# Side-chain swaps in a minibinder against a *Symmachiella* DUF309 protein

The site on this DUF309 domain-containing protein from *Symmachiella* mixes tryptophan and tyrosine rings with acidic, basic and polar side chains. A binder must cover the rings without stripping water from charges it cannot pair. All structures and outcomes reported here come from a structural model and remain plausible predictions, untested by experiment.

Target sequence: MQQISLPETWSQQDHLQWGRRLFEHGYYWESHEAWEHLWLELGRTSEEALTMKGMIKLAASAVKCREGNSTGAIRHASRAAELLRPGSNSVLFEDCNLKAARESAKRITESPPVDHVAPSDQPVPLPGLQI

Starting minibinder, 94 residues: MSEREERERKFVIAALLLLTPGEEGVLKNLSKTLRRIAEKYGKAARENEEVRRALESGDEEALYKALRKVAKKFGIEKIIEAYAEVVLERAERR

In silico complex, binder last:
């Protein structure tokens, strides 16, 4: 039986990808929490930390959409759009589509998809939300 | 091996790794809610007769089906998929 090599220490890329896979499967609260670990490591004021915070706010907005909370969804999405504005050339985000993420945030501010209300532990992705 | 078979094998490996106590790194990075779900899944999987029979027989397809069924019941199926992708991709690189 082939033994799988387990990560003894999670790298910054591991944290980013973990949050992305959670996000892709609709675990927005969990994605938010996973990315907060990375955000704290990036030194809150760095360009990478600001980009990561934008992704965190997008996940938070998605949580509010699932709760049917238009005001909260728009507030978080507006913040995400502000933070995702810079085009990042960091290797950390090379697999992310930051432009699509920013556009997703903008769409939420214009028309939050709050008609897909579900418990926060339901793994149902919101339509059209990309990262 | 087909892409489907590779995904199924990765799923089984990840699902079994979550049953072992040595996965503190993965659990440490989960939210409190997901950690509780993972723990409930682990108890259910260790007590599941279909899982037990599949392990005893060595029937990989039966094991995959049994583990996916338990994971689906607890709503952790996609968490296991996410974990499998991160851990296994890293292991395959070196």
């Amino acid at each position: 039986m082939q033994q799988i090599s387990l990560p003894e220490t999670w790298s910054q890329q591991d944290h980013l990808q973990w949050g992305r896979r959670l996000f892709e499967h609709g675990y927005y609260w969990e994605s938010h929490e996973a990315w907060e670990h990375l955000w704290l490591e990036l030194g809150r004021t760095s360009e990478e930390a600001l980009t990561m915070k934008g992704m965190i706010k997008l996940a938070a907005s998605a949580v509010k959409c699932r709760e049917g909370n238009s005001t909260g969804a728009i507030r978080h999405a507006s913040r995400a759009a502000e933070l995702l504005r810079p085009g990042s050339n960091s290797v950390l985000f090379e697999d992310c589509n930051l432009k699509a993420a920013r556009e997703s945030a903008k769409r939420i501010t214009e028309s939050p998809p709050v008609d897909h209300v579900a418990p926060s532990d339901q793994p149902v992705p919101l339509p059209g939300l990309q990262i | 091996m087909s892409e489907r078979e590779e995904r199924e094998r990765k799923f089984v490996i990840a699902a079994l790794l979550l049953l072992t106590p040595g996965e503190e790194g993965v659990l440490k990075n989960l939210s409190k809610t997901l950690r509780r779900i993972a723990e409930k899944y682990g108890k259910a999987a260790r007590e599941n007769e279909e899982v037990r029979r599949a392990l005893e027989s060595g029937d990989e397809e039966a094991l995959y089906k049994a583990l996916r069924k338990v994971a689906k019941k607890f709503g952790i199926e996609k968490i296991i998929e996410a974990y499998a992708e991160v851990v296994l991709e890293r292991a395959e690189r070196r």

The starting binder met the target mainly through helix 5 and the loop leading into helix 2. Each design was made from the best one so far, the incumbent, and compared with it. Swaps always name binder residues.

## 1. Gly25Leu + Glu89Asp

Binder Gly25, in the loop, had no steady target contact, and Glu89, in helix 5, grazed target Arg21. The design underperformed the starting binder in silico and was dropped. The model could not place it confidently; reduced loop flexibility or the shorter acid may have been responsible.

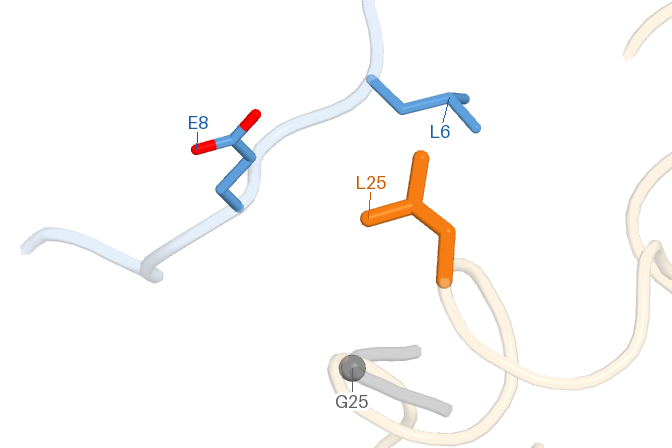
Gly25Leu near target Leu6 and Glu8, with the old side chain gray, the new one orange and target residues blue. In every panel, a dashed line is a polar contact in that particular model; the discussion ignores those that don't recur across predictions.

## 2. Leu34Phe

Leu34, in binder helix 2, rested against target Glu30. The modelled interaction got weaker, and the incumbent stayed. No reliable pose emerged, possibly because a rigid ring fitted this space less well than an aliphatic chain.

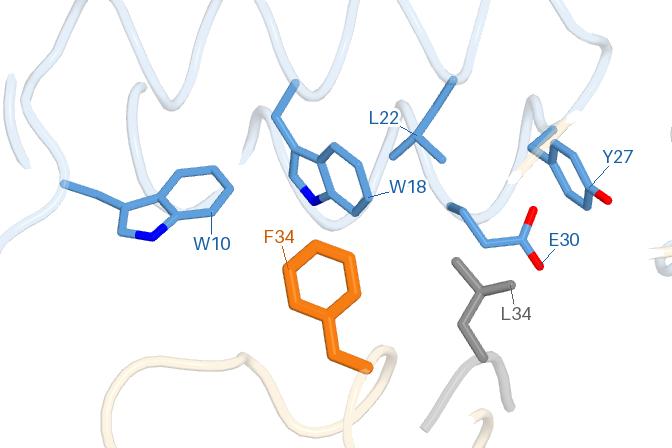
Leu34Phe with target Trp18, Tyr27 and Glu30.

## 3. Arg90Met

Arg90, in binder helix 5, packed against target Pro7 and Asp14 and formed a salt bridge with the latter. Predicted binding was improved, and Met90 was carried forward.

Methionine lay against target Trp10 and Asp14. The pose shifted: binder Ala82, Val87 and Arg94 gained target His25, Leu6 and Pro7, respectively, while Leu17 lost Ile4 and Lys78 lost His25. Covering the tryptophan with a flexible nonpolar chain, along with this repacking, probably outweighed the lost salt bridge.

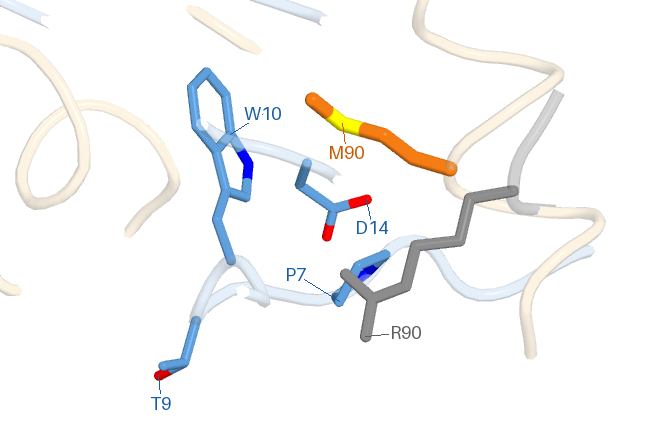
Arg90Met with target Pro7, Trp10 and Asp14.

## 4. Ser31Met + Glu81His

In the incumbent, loop residue Ser31 had no steady partner, and Glu81, in helix 5, only brushed target His25. The pair scored far below the incumbent and was discarded. Its placement was uncertain, and such sparse original contacts did not explain the loss.

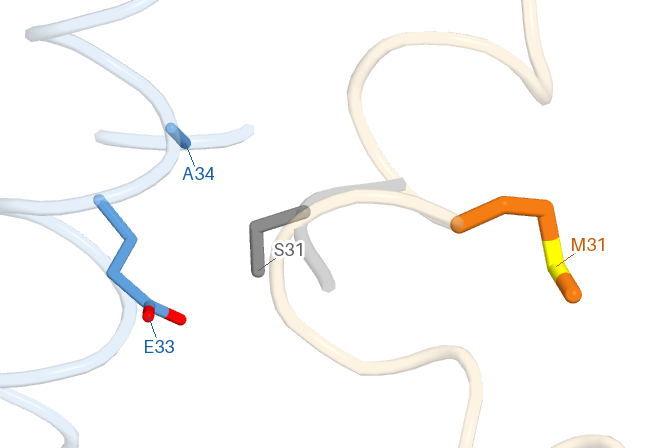
Ser31Met with target Glu33 and Ala34.

## 5. Leu30Glu + Ala82Ser

Binder Leu30, in the loop, lightly touched target Trp18; Ala82, in helix 5, nestled against target Trp18, Arg21 and His25. Predicted binding was sharply reduced, so neither swap was kept. No dependable pose was found. Both swaps added polarity near the tryptophan, and either could have carried a cost in shedding water.

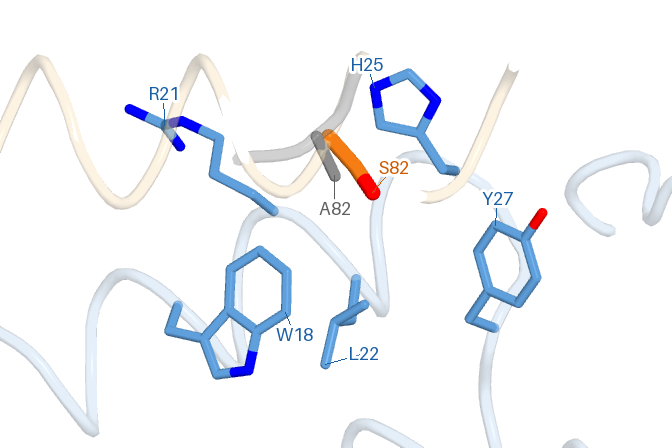
Ala82Ser with target Trp18, Arg21 and His25.

## 6. Glu89Tyr + Met90Pro

In binder helix 5, Glu89 now formed a salt bridge with target Arg21, and Met90 covered target Trp10 and Asp14. The design badly underperformed in silico and was set aside. The model settled on no clear pose. Proline lacks the backbone NH needed within a helix and was the likelier cause, although tyrosine was not tested alone.

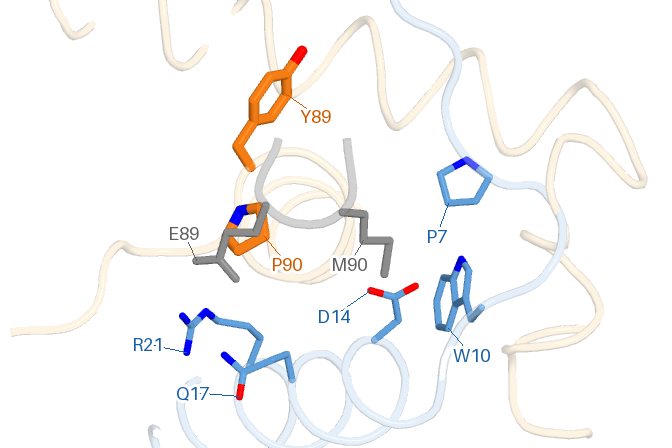
Glu89Tyr + Met90Pro with target Trp10, Asp14 and Arg21.

## 7. Asn29Asp + Leu34Met

Binder Asn29, in the loop, made only glancing contact with target Trp10, while Leu34 leaned on target Glu30. The modelled interaction got stronger, and this design became the incumbent.

Asp29 hydrogen-bonded to target Trp18 and His37 and packed against Ala34; Met34 reached target Tyr27 and Asp121. Binder Lys28 gained target His37, while Ala82 lost His25. A carboxylate can accept hydrogen bonds from both ring NH groups, and methionine can bend along an aromatic surface, so either swap may have contributed.

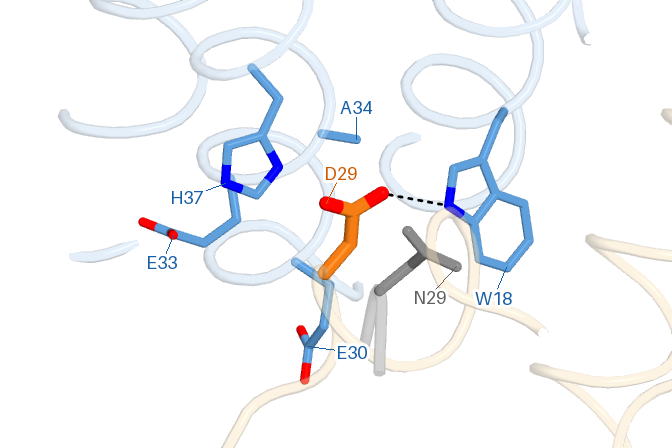
Asn29Asp with target Trp18, Ala34 and His37.

## 8. Glu60Tyr

Glu60, in binder helix 4, made marginal contact with target Met1. The swap was expected to hurt binding greatly and was not retained. No convincing pose resulted, which so peripheral a contact did not explain.

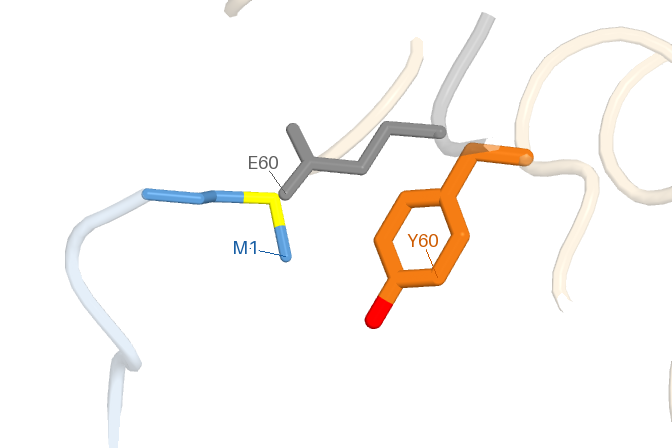
Glu60Tyr with target Met1.

## 9. Lys28Asp + Lys78Arg

Binder Lys28, in the loop, lay against target His37, and Lys78, in helix 5, against target Tyr27. This design scored well below the incumbent and was rejected. It could not be positioned reliably. Aspartate may have been too short for the histidine, or unfavorable beside binder Asp29, but arginine could also have contributed.

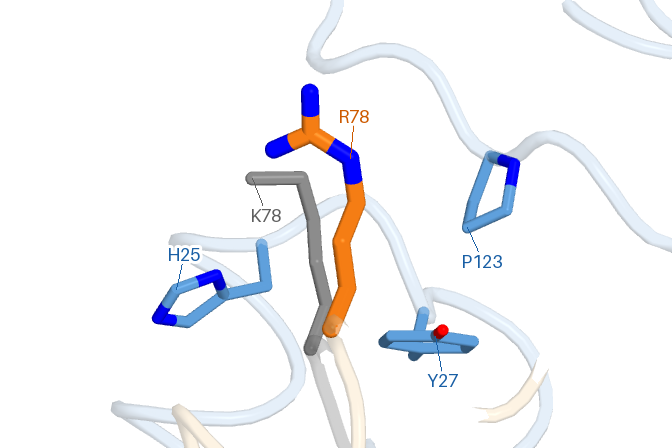
Lys78Arg with target His25, Tyr27 and Pro123.

## 10. Ile79Trp + Ala82Val

In binder helix 5, Ile79 touched target Tyr27 and Ala82 touched target Arg21. The modelled interaction got much weaker, leaving the incumbent in place.

Trp79 packed against target Trp18 and Tyr27, with a backbone hydrogen bond to the latter, and Val82 met target Arg21, Leu22 and His25. However, the pose shifted. The binder loop gained some contacts, but Val26 lost target Trp10 and Trp18, and Lys28 lost His37. The added bulk probably displaced the binder from a better fit.

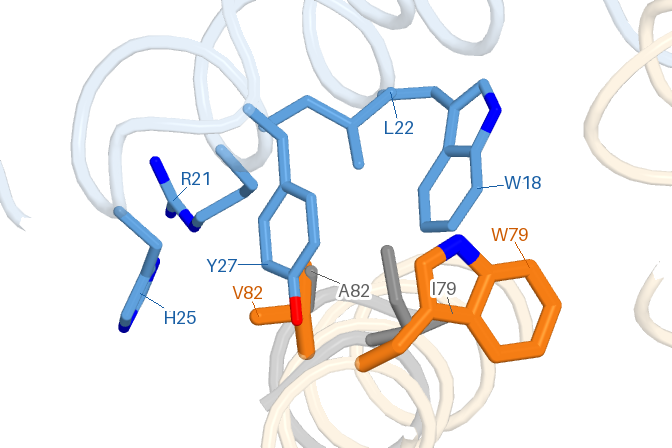
Ile79Trp + Ala82Val with target Trp18, Arg21, Leu22, His25 and Tyr27.

## 11. Arg93Asp

Arg93, late in binder helix 5, formed a salt bridge with target Asp14. Predicted binding was reduced, and arginine was retained. Asp93 found no steady partner; binder Val26 also lost its packing on target Trp10, and Glu89 on Gln17. Removing the salt bridge plausibly loosened this end of the helix.

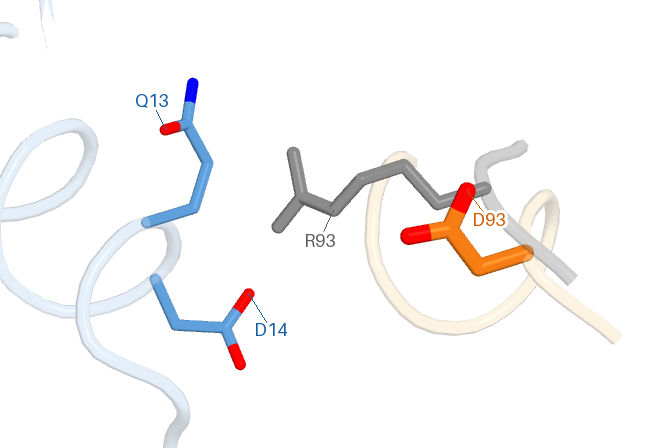
Arg93Asp with target Gln13 and Asp14.

## 12. Lys65Arg + Val87Leu

Binder Lys65, in helix 4, had no steady target contact, and Val87, in helix 5, touched target Leu6. The design outperformed the incumbent by a wide margin in silico, and both swaps were carried forward.

Neither new side chain held a steady target contact, although binder Ala82 gained packing on target Trp18. The contacts thus explained little. Leucine favors helices more than valine does and may have steadied helix 5, but the swaps were not separated.

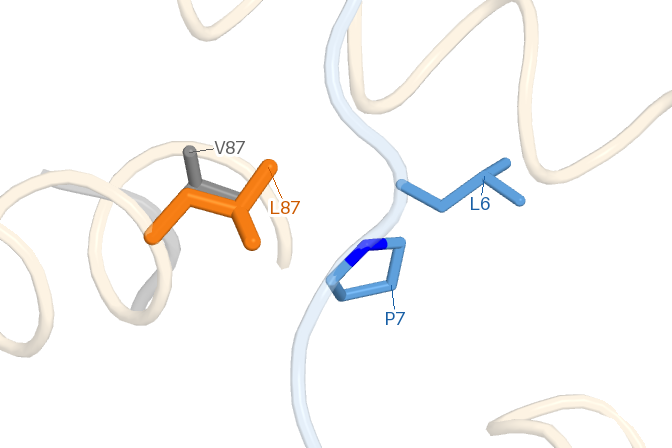
Val87Leu with target Leu6 and Pro7.

## 13. Val86Ile + Glu89Gln

In binder helix 5, Val86 sat against target Trp10 and Trp18. Glu89 packed against and hydrogen-bonded to target Gln17, and paired with Arg21. Predicted binding fell steeply, and the incumbent stood.

Ile86 kept both tryptophans and added target Gln17, and binder Leu17 gained target Leu6, but Gln89 only skimmed its former partners. Crowding by the extra carbon at 86, the lost polar bonds at 89, or both could have been responsible.

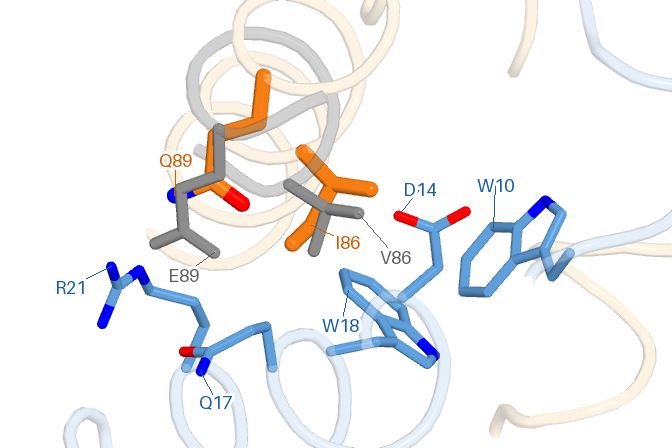
Val86Ile + Glu89Gln with target Trp10, Gln17, Trp18 and Arg21.

## 14. Lys78Leu + Glu89Leu

Binder Lys78 now lay across target His25 and Tyr27, and Glu89 engaged target Gln17 and Arg21. Predicted binding was essentially unchanged, so the incumbent was kept.

Leu78 preserved both ring contacts, suggesting that lysine's hydrocarbon stem mattered more than its charge. Leu89 still packed against target Gln17, without the hydrogen bond or salt bridge. Those bonds appeared dispensable here, though a gain at 78 could have masked their loss.

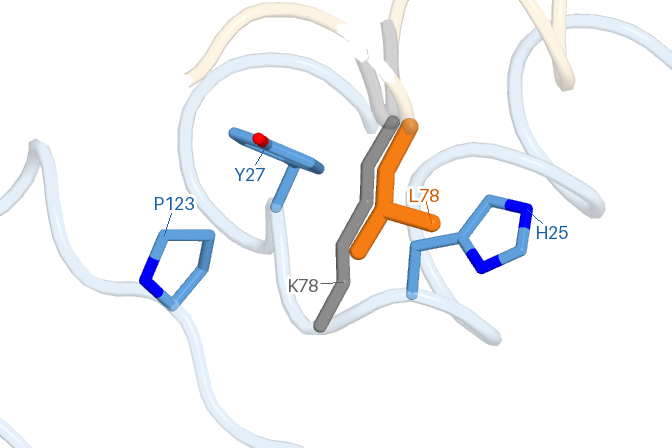
Lys78Leu with target His25, Tyr27 and Pro123.

## 15. Leu30Val + Lys78Arg

Binder Leu30 by now only grazed target Glu30, while Lys78 rested on target His25 and Tyr27. The pair scored far below the incumbent and went no further.

Val30 met target Trp10; Arg78 kept both rings and hydrogen-bonded to the backbone of target Pro123. The pose shifted, adding packing elsewhere, but binder Val26 lost target Trp18, Lys28 lost His37, and Asp29 lost its hydrogen bond to Trp18. Disturbing these loop contacts probably cost more than the new ones returned.

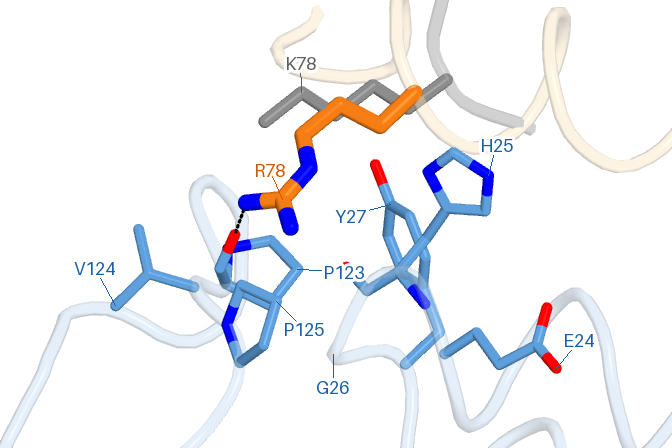
Leu30Val + Lys78Arg, shown at Lys78Arg with target His25, Tyr27 and Pro123.

## 16. Val26Ile + Arg94Val

Binder Val26, in the loop, packed against target Trp10 and Trp18; the terminal Arg94 had no steady partner. The modelled interaction became far weaker, and both swaps were dropped.

Neither new residue touched the target steadily. In a shifted pose, binder Met34 lost target Asp121, Lys78 lost His25 and Ala82 lost Trp18. The space beside the tryptophans may have been too tight for isoleucine, although an effect of Val94 was not excluded.

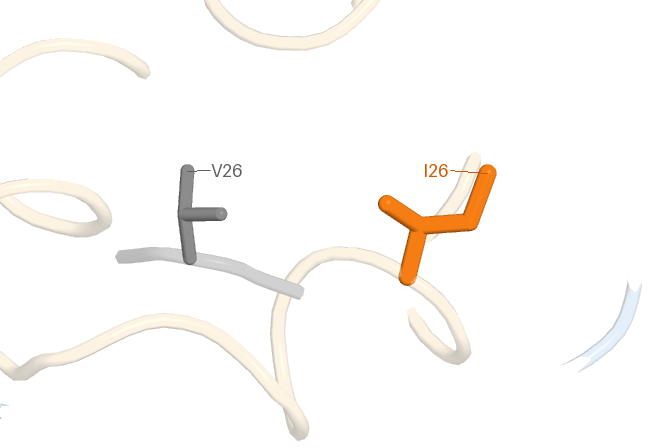
Val26Ile, with no target residue close enough to be drawn.

## 17. Leu17Tyr + Val86Lys

Leu17, in binder helix 1, touched target Pro7, and Val86 lay against target Trp10 and Trp18. These swaps were expected to hurt binding severely and were not adopted. No trustworthy pose was obtained. Burying a lysine charge by the tryptophans was a likely penalty, and the bulkier tyrosine may have added to it.

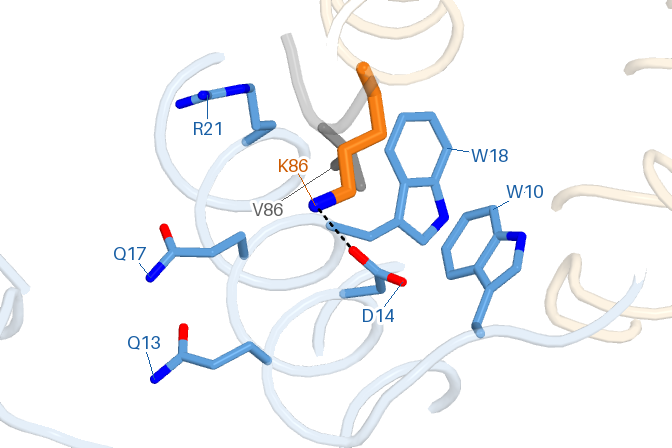
Val86Lys with target Trp10, Gln17 and Trp18.

## 18. Arg93Asn

Binder Arg93 was still paired with target Asp14. The design markedly underperformed in silico, so arginine stayed. The model gave no secure placement. Since a neutral residue also fell short, losing arginine's reach and positive charge explained the results at 93 better than repulsion between acids alone.

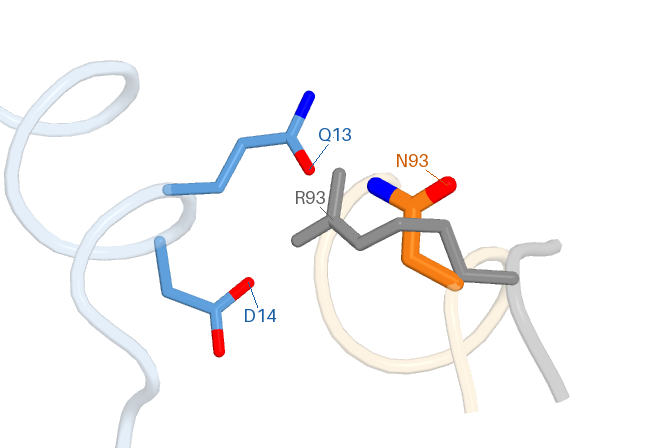
Arg93Asn with target Gln13 and Asp14.

## 19. Glu60Arg + Arg93Tyr

Binder Glu60, in helix 4, now had no steady target contact, while Arg93 held its salt bridge to target Asp14. Predicted binding was greatly reduced, and the incumbent remained. The pose shifted, and neither new residue found a steady partner. This again fitted a need for the salt bridge, though position 60 had also been sensitive alone.

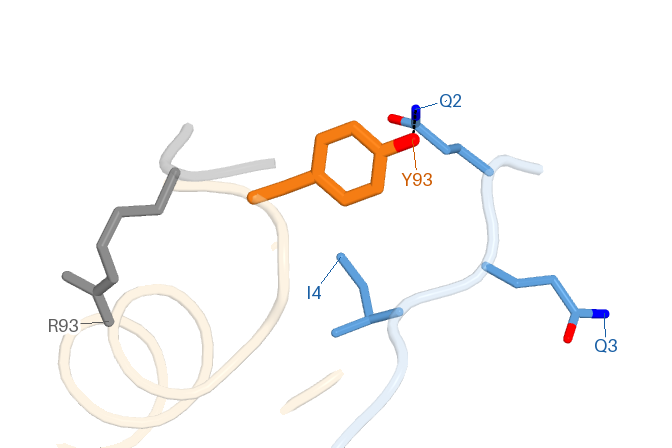
Arg93Tyr with target Gln2, Gln3 and Ile4.

## The resulting binder

Design 12 was the best overall, combining Asn29Asp + Leu34Met + Lys65Arg + Val87Leu + Arg90Met. It scored far above the starting binder, and its interface was modelled with confidence.

Final sequence: MSEREERERKFVIAALLLLTPGEEGVLKDLSKTMRRIAEKYGKAARENEEVRRALESGDEEALYRALRKVAKKFGIEKIIEAYAEVLLEMAERR

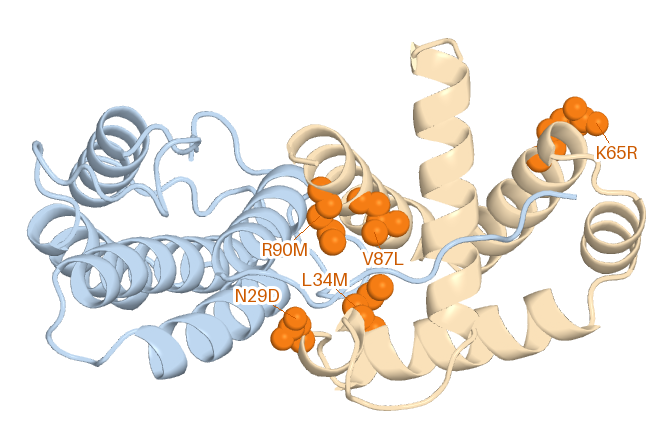
The final complex, with the target pale blue, the binder pale orange and side chains that differ from the start as orange spheres.

## What the target wants from a binder

The predictions favored close nonpolar cover of target Trp10 and Trp18, with valine at binder positions 26 and 86, alanine at 82 and methionine at 90. Target Tyr27 was covered by binder Met34, Ile79 and the side chain at 78, where lysine or leucine appeared suitable.

The favored polar anchors were binder Asp29, bonded to target Trp18 and His37, and binder Arg93, paired with target Asp14. Binder Glu89 engaged target Gln17 and Arg21 but seemed less essential. The model also preferred retaining Glu60 and the Arg65 and Leu87 pair, for reasons the contacts did not reveal.

The predictions argued against phenylalanine at 34 and against replacing Arg93. Less directly, since these swaps came in pairs, they disfavored extra bulk at 26, 79, 82 or 86, new polarity near the tryptophans, arginine at 78 and proline in helix 5. Added contacts were not expected to help when they pulled the binder loop off the target's tryptophans.